# Reading a Nanobody Interface on a LuxR-Type Domain

Our target is an HTH luxR-type domain-containing protein from Mycobacteriales, or possibly one domain of it. The starting nanobody sits on a largely helical surface mixing hydrophobic and charged side chains.

Target sequence: MPSLPQPRVLSLAPEPTGVSAREVIGLPSRPNLSAREVEVLLAWIRCDSKPAVAASLFLSLGTVNTHMTRIRAKYAAVGRPAPTKASLVARALQDGLIDITEL

Starting nanobody: QVQLQESGGGLVQAGGSLRLSCTTSGFTGRILAMSWFRQAPGEEREFVGAIYPFIGITYYADSVKGRFTISRDNAKNTFYLQMNSLKTEDTAVYYCAARLYDSSTNEVYHYWGQGTQVTVSS

The predicted pose of the binder on its target:
Amino acid sequence: MPSLPQPRVLSLAPEPTGVSAREVIGLPSRPNLSAREVEVLLAWIRCDSKPAVAASLFLSLGTVNTHMTRIRAKYAAVGRPAPTKASLVARALQDGLIDITEL
Amino acid sequence: QVQLQESGGGLVQAGGSLRLSCTTSGFTGRILAMSWFRQAPGEEREFVGAIYPFIGITYYADSVKGRFTISRDNAKNTFYLQMNSLKTEDTAVYYCAARLYDSSTNEVYHYWGQGTQVTVSS
């Protein structure tokens, strides 16, 4: 499927002018994560513990906990809750933040 | 616009060494990971290794572990693949790839280089 509409060779092709229920259902809602929150999430997935995340990112443990709370809240806010590390890994895979071939 | 360019490929004898470079330009977001892949004719593209630059962690496929090393030159936005103890099985086109996160769109973007040929002769 083309990533861009074929703009105007034949105007008979319908153009999307709105979002259908099927298109809304087919596109996962994206949490509004900052670049730093993505880094903390990926470090959490790759490290064995929150203290290891803190050490690798040069953050306090309290700061790591704050970021993780925000990340989970942002996922919940878009209807994609991630209460466990396993669910966070699944969300990261769904969103392309990590690639399964690297696991 | 982001571009990736591999260099350093060529012909080398088995047991030899070669260093590939991946130069990035046009970067405007956060690099989450830089990866190396390879593809021999008639085969599927194979993961070689990756670096997560923000924490400096590297991962390698079992077939290259202990022989290949990924590193970064922060001053020049260049990533390296040092290949030692090369085998004829390492003959392939090598590609670098990057995953970038743009927090303004919340999108992950994937970029690939054009590839560089490595040929290991016995």
């Amino acid at each position: 499927m083309p990533s861009l509409p074929q703009p105007r060779v034949l105007s008979l092709a319908p153009e999307p002018t709105g979002v259908s229920a099927r298109e809304v259902i087919g596109l996962p809602s994206r949490p509004n994560l900052s670049a730093r929150e993505v880094e903390v999430l990926l470090a959490w997935i790759r490290c064995d513990s929150k203290p290891a995340v803190a050490a690798s990112l040069f953050l306090s443990l309290g700061t790591v906990n704050t970021h993780m709370t925000r990340i989970r809240a942002k996922y919940a806010a878009v209807g994609r809750p991630a209460p466990t590390k396993a669910s966070l890994v699944a969300r990261a895979l769904q969103d392309g933040l990590i690639d399964i071939t690297e696991l | 616009q982001v571009q990736l360019q591999e260099s350093g490929g060529g012909l080398v004898q088995a047991g030899g060494s070669l260093r590939l470079s991946c130069t990035t330009s046009g970067f405007t977001g956060r690099i989450l990971a830089m990866s190396w892949f390879r593809q021999a004719p008639g085969e599927e593209r194979e993961f070689v290794g990756a670096i997560y630059p923000f924490i400096g962690i590297t991962y390698y496929a079992d077939s290259v572990k202990g022989r290949f090393t990924i590193s970064r030159d922060n001053a020049k936005n260049t990533f390296y693949l040092q290949m030692n103890s090369l085998k004829t099985e390492d003959t392939a086109v090598y590609y670098c790839a990057a995953r970038l996160y743009d927090s303004s769109t919340n999108e992950v973007y994937h970029y690939w280089g054009q590839g560089t040929q490595v040929t290991v002769s016995s």

Every structure and binding change here is a computed prediction, not a measurement. Numbering is sequential along each chain, without an antibody scheme. Each design is built on and compared with the current lead, initially the starting nanobody, and only improvements carry forward.

## F54L, R99D and Y101K

Binder Phe54 touches target Glu39 and Leu42, Arg99 salt-bridges target Glu102, and Tyr101 lies against target Leu33, Ala35, Val38 and Leu97. Can you tell whether these mutations improve or worsen binding?

Prediction: They worsen it greatly. No reliable pose emerges. Aspartate may repel Glu102, and lysine may suit the hydrophobic patch poorly.

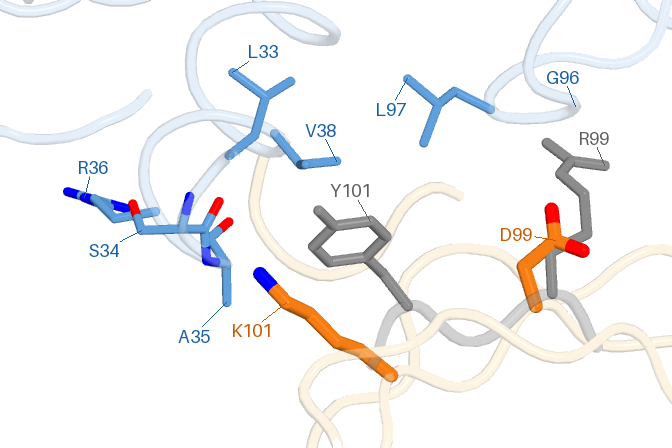
Y101K and R99D on the earlier pose near target Leu33, Val38 and Leu97, with old side chains gray, new ones orange and target residues blue. In every panel, a dashed line is a polar contact in that particular model; the text follows the consensus of the predictions, so the two can differ.

## Y52H and Y59D

Both binder tyrosines rest against target Arg46, and Tyr52 hydrogen-bonds to it and to target Glu102. If the current lead acquires these mutations, which way does binding move?

Prediction: Sharply downward, most likely. The binder cannot be placed confidently, suggesting that an opposite charge near Arg46 cannot replace aromatic packing.

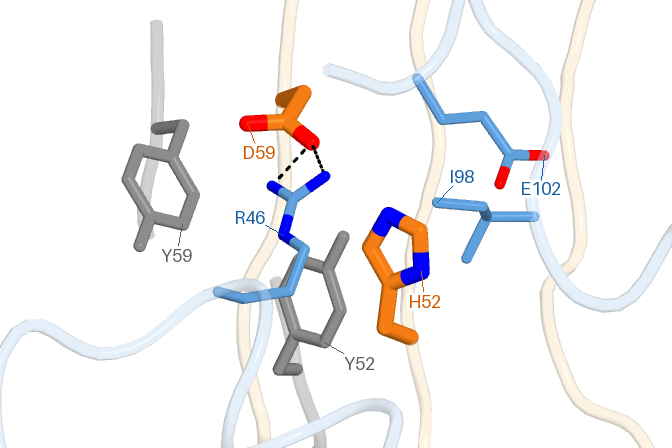
Y52H and Y59D beside target Arg46, Ile98 and Glu102.

## G29F, F54L and H110D

Binder Gly29 has no steady contact, Phe54 meets target Glu39 and Leu42, and His110 grazes target Gly96. Are these mutations tolerated without losing affinity?

Prediction: No, much affinity is lost. Without a dependable pose, contacts cannot identify the cause.

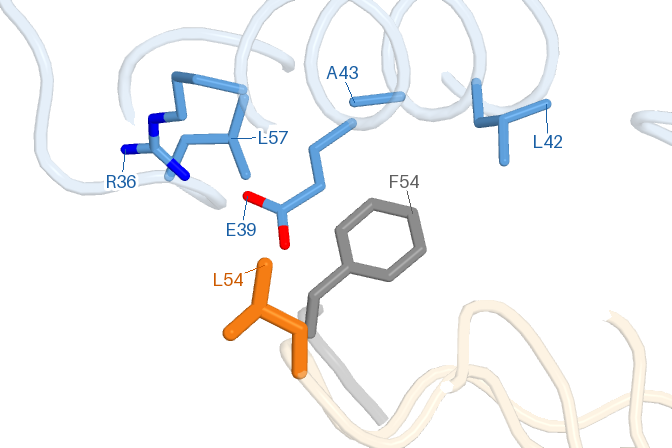
F54L on the earlier pose, near target Glu39 and Leu42.

## R30S and F54G

Binder Arg30 salt-bridges target Glu39, while Phe54 covers that glutamate and target Leu42. Would you expect shrinking both to help engagement?

Prediction: No, engagement seems unaffected. Both new residues make only faint contact, but the pose shifts and binder Ile55 reaches Glu39 and Leu42, perhaps compensating.

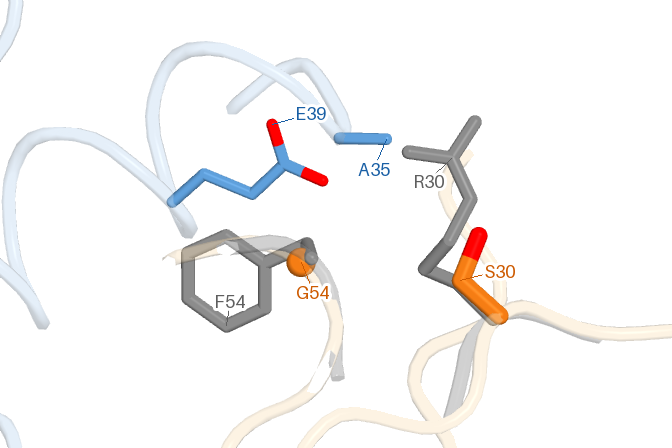
F54G and R30S near target Ala35 and Glu39, with the old binder laid onto the new pose.

## Y52E, N106R and V108N

Binder Tyr52 hydrogen-bonds to target Arg46 and Glu102, and Asn106 to target Asn32, while Val108 touches target Gly96 and Leu97. Should this design bind worse than the current lead?

Prediction: Yes, far worse. Its placement is uncertain. Glutamate near Glu102 and a polar amide against Leu97 are both plausible liabilities.

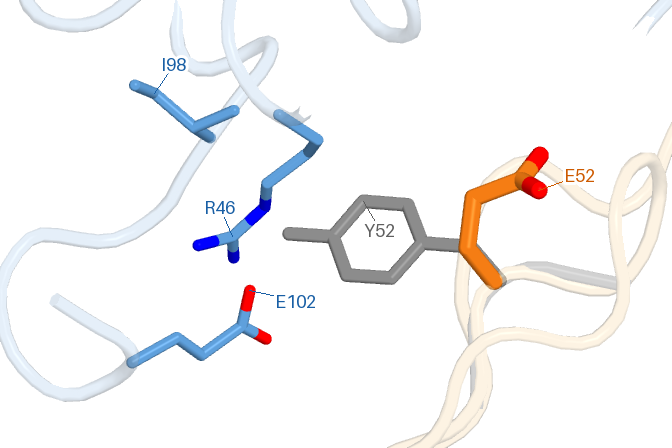
Y52E on the earlier pose, near target Arg46 and Glu102.

## R30K and A50K

Binder Arg30 pairs with target Glu39, and Ala50 just reaches target Glu102. Are two lysines harmful or helpful?

Prediction: Harmful, apparently. No convincing pose results. Although the charges look complementary, lysine may be too bulky at position 50.

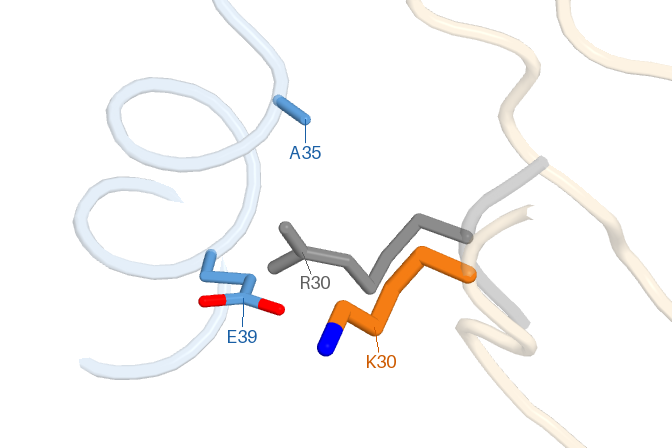
R30K on the earlier pose, near target Ala35 and Glu39.

## R30S and F54A

Again, binder Arg30 and Phe54 share target Glu39, with Phe54 also on target Leu42. Does this pair improve or worsen binding?

Prediction: It worsens it greatly, leaving no trustworthy pose. Only a methyl group separates this design from the neutral R30S and F54G pair, so glycine may permit a rearrangement that alanine obstructs.

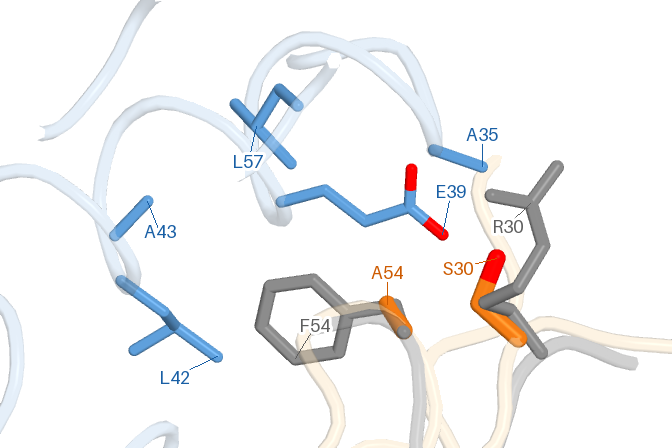
F54A and R30S on the earlier pose, near target Glu39 and Leu42.

## F54Q and R99N

Binder Phe54 lies on target Glu39 and Leu42, while Arg99 touches target Ile98 and salt-bridges target Glu102. With amides at both positions, where would binding go?

Prediction: Steeply downward, most likely. The pose is unresolved, possibly because ring packing and charge pairing disappear together.

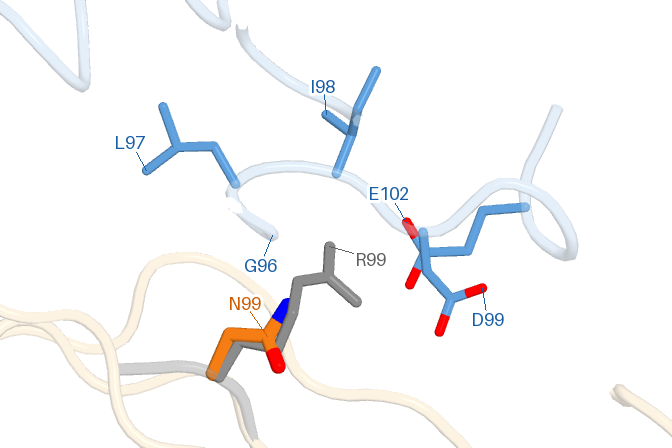
R99N on the earlier pose, near target Ile98 and Glu102.

## L32I, L100T and N106P

Binder Leu32 nestles against target Val38, Leu42 and Leu97, Leu100 has no steady partner, and Asn106 hydrogen-bonds to target Asn32. Does affinity survive these mutations?

Prediction: Yes, and it even improves, so all three carry forward. Ile32 keeps the same hydrophobic partners, Thr100 stays out of contact, and Pro106 merely brushes target Arg30, Pro31 and Asn32. These contacts do not explain the gain.

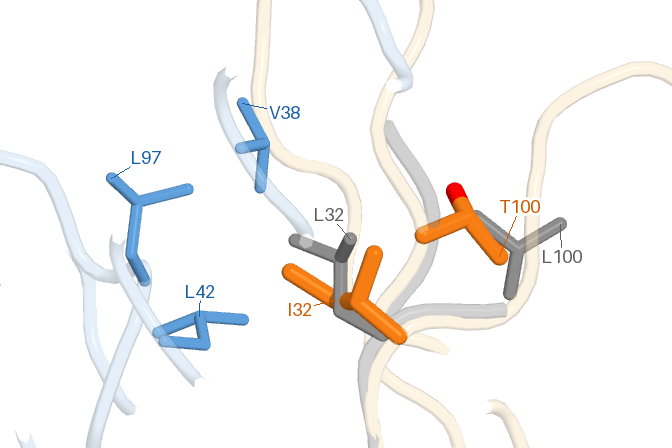
L32I and L100T with target Val38, Leu42 and Leu97, the old binder laid onto the new pose.

## R30S, F54L and H110D

Binder Arg30 pairs with target Glu39, Phe54 touches target Glu39, Leu42 and Leu57, and His110 skims target Gly18 and Gly96. Would you expect these mutations to help?

Prediction: No, they should hinder engagement. In a shifted pose, Asp110 salt-bridges target Arg8, but Ser30 loses the Glu39 bridge and Leu54 retains only Glu39. The losses may outweigh the new pairing.

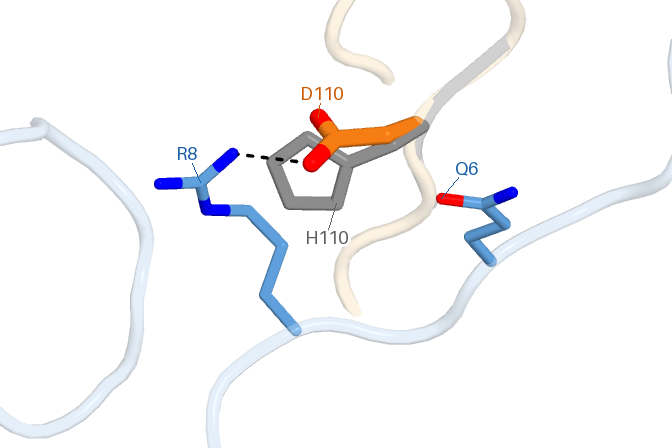
H110D near target Gln6 and Arg8, with the old binder laid onto the new pose.

## I32L, F54Y and Y59V

Binder Ile32 contacts target Val38, Leu42 and Leu97; Phe54, target Glu39, Leu42 and Leu57; and Tyr59, target Arg46. Should this design bind worse than the current lead?

Prediction: No, about the same. Leu32 loses Leu97, which binder Tyr101 picks up, and Val59 hardly reaches Arg46. Tyr54 covers target Glu39, Leu42 and Ala43, probably preserving the ring's role.

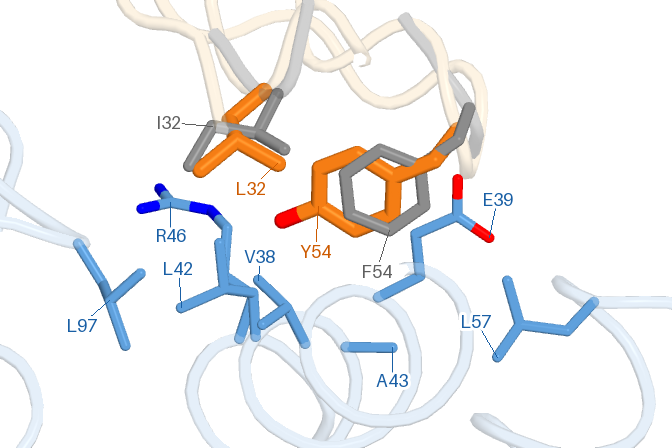
F54Y and I32L among target Val38, Glu39, Leu42 and Leu97.

## I32L and S103M

Binder Ile32 sits on target Val38, Leu42 and Leu97, and Ser103 on target Ser34. Is this pair harmful or helpful?

Prediction: Very harmful, apparently. Leu32 again cedes Leu97 to binder Tyr101, and Met103 still touches Ser34, so contacts explain little. Since I32L also appears in a neutral design, methionine's bulk is the likelier suspect.

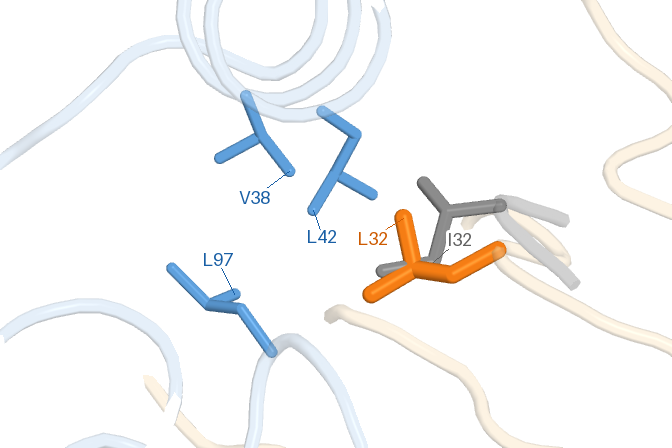
I32L beside target Val38, Leu42 and Leu97.

## P106R and Y109V

Binder Pro106 brushes target Arg30, Pro31 and Asn32, while Tyr109 lacks steady contact. Can you tell whether binding improves or worsens?

Prediction: It improves, and both mutations join the current lead. Arg106 lies against target Arg30 and Asn32, hydrogen-bonding to the former's backbone, and Val109 meets target Arg22. As the pose shifts, binder Glu107 loses a salt bridge to target Arg30, but binder Leu4's backbone bonds to target Ser20. The broader interface probably helps.

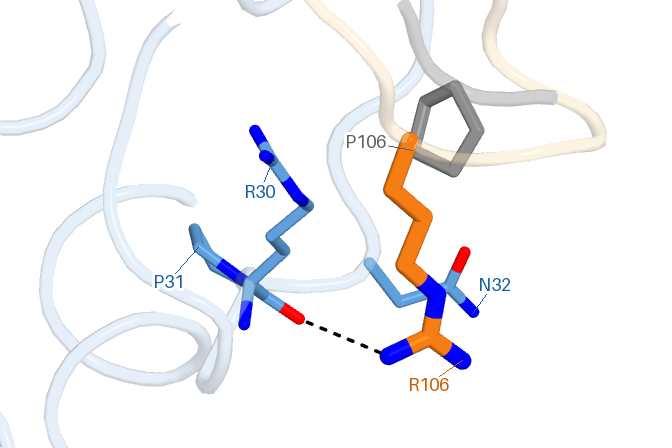
P106R beside target Arg30, Pro31 and Asn32.

## I57R and E107D

Binder Ile57 grazes target Cys47, while Glu107 salt-bridges target Arg22 and touches target Val24. Suppose we make both mutations: which way does binding move?

Prediction: Upward, most likely, and both are kept. Arg57 settles against Cys47, while Asp107 retains Val24 without the salt bridge. Arginine's reach may help, though neither mutation is tested alone.

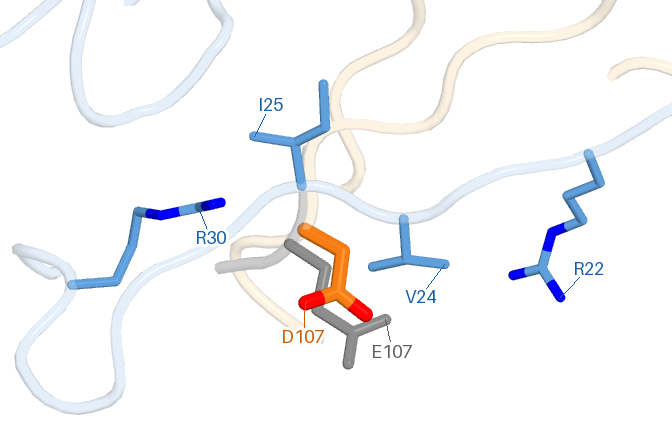
E107D near target Arg22, Val24 and Arg30.

## R57I and R106G

Binder Arg57 rests on target Cys47, and Arg106 grips the target loop at Arg30 and Asn32. Can both go without costing affinity?

Prediction: No, affinity falls steeply. Ile57 scarcely reaches Cys47, Gly106 has no steady contact, and backbone bonds to target Ser20 and Glu23 vanish. Since earlier leads carry Ile57, losing Arg106 probably matters more.

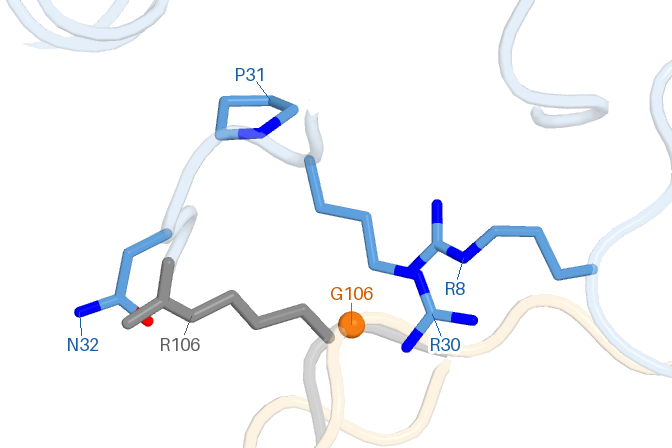
R106G near target Arg30, Pro31 and Asn32.

## F54G and V108L

Binder Phe54 covers target Glu39 and Leu42. Binder Val108 touches target Gly96 and Leu97 and pairs its backbone with target Ile25. Should these mutations help engagement?

Prediction: No, they should hinder it severely. Gly54 makes only glancing contact, and Leu108 keeps its packing but loses the backbone bond. Leucine may disturb strand pairing, or this pose may no longer accommodate Gly54.

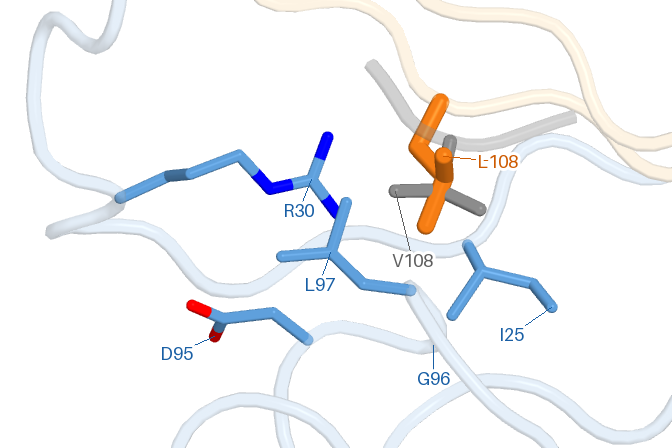
V108L beside target Ile25, Gly96 and Leu97.

## Y59I and Y101P

Binder Tyr59 and Tyr101 hydrogen-bond to the target backbone at Arg46 and Leu33, respectively, and Tyr101 also covers target Ala35 and Val38. Should this design bind worse than the current lead?

Prediction: Yes, much worse, with no credible pose. Proline removes an aromatic ring and may distort CDR3, although Y59I could contribute.

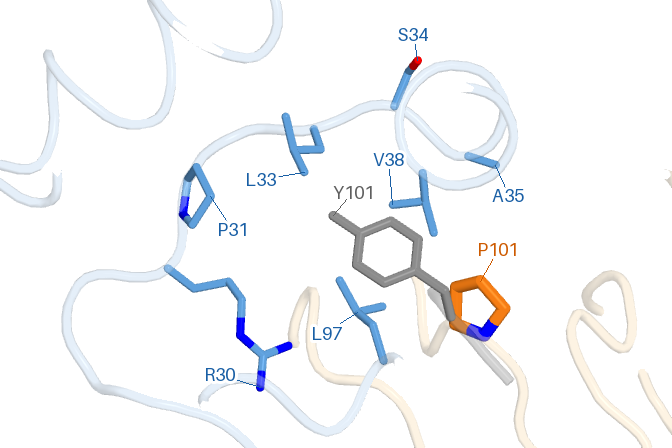
Y101P on the earlier pose, near target Leu33, Ala35 and Val38.

## What this target wants

The best design comes from the I57R and E107D step and is predicted to bind far better than the start. It carries L32I, I57R, L100T, N106R, E107D and Y109V.

Final nanobody: QVQLQESGGGLVQAGGSLRLSCTTSGFTGRIIAMSWFRQAPGEEREFVGAIYPFIGRTYYADSVKGRFTISRDNAKNTFYLQMNSLKTEDTAVYYCAARTYDSSTRDVVHYWGQGTQVTVSS

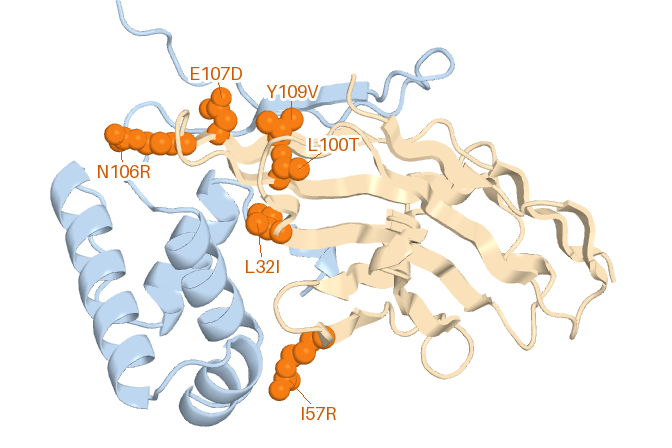
The final complex, with the target pale blue, the binder pale orange and side chains differing from the start as orange spheres.

On the helical face, the predictions favor hydrophobic and aromatic binder residues: Ile32 on target Val38, Leu42 and Leu97, Tyr52 on target Arg46, Tyr101 beside target Leu33, and preferably a ring at 54. Binder Arg30 and Arg99 complement target Glu39 and Glu102, while Arg57 reaches target Cys47.

Along the target's strand and loop, they favor a long Arg106, compact Val108 and Val109, and backbone hydrogen bonds from CDR3 and the framework to target Ser20 through Ile25.

They disfavor designs that replace binder Tyr52, Arg99 or Tyr101, enlarge positions 50, 103 or 108, or put glycine at 106. Because the mutations come in groups, each single-position preference remains an inference.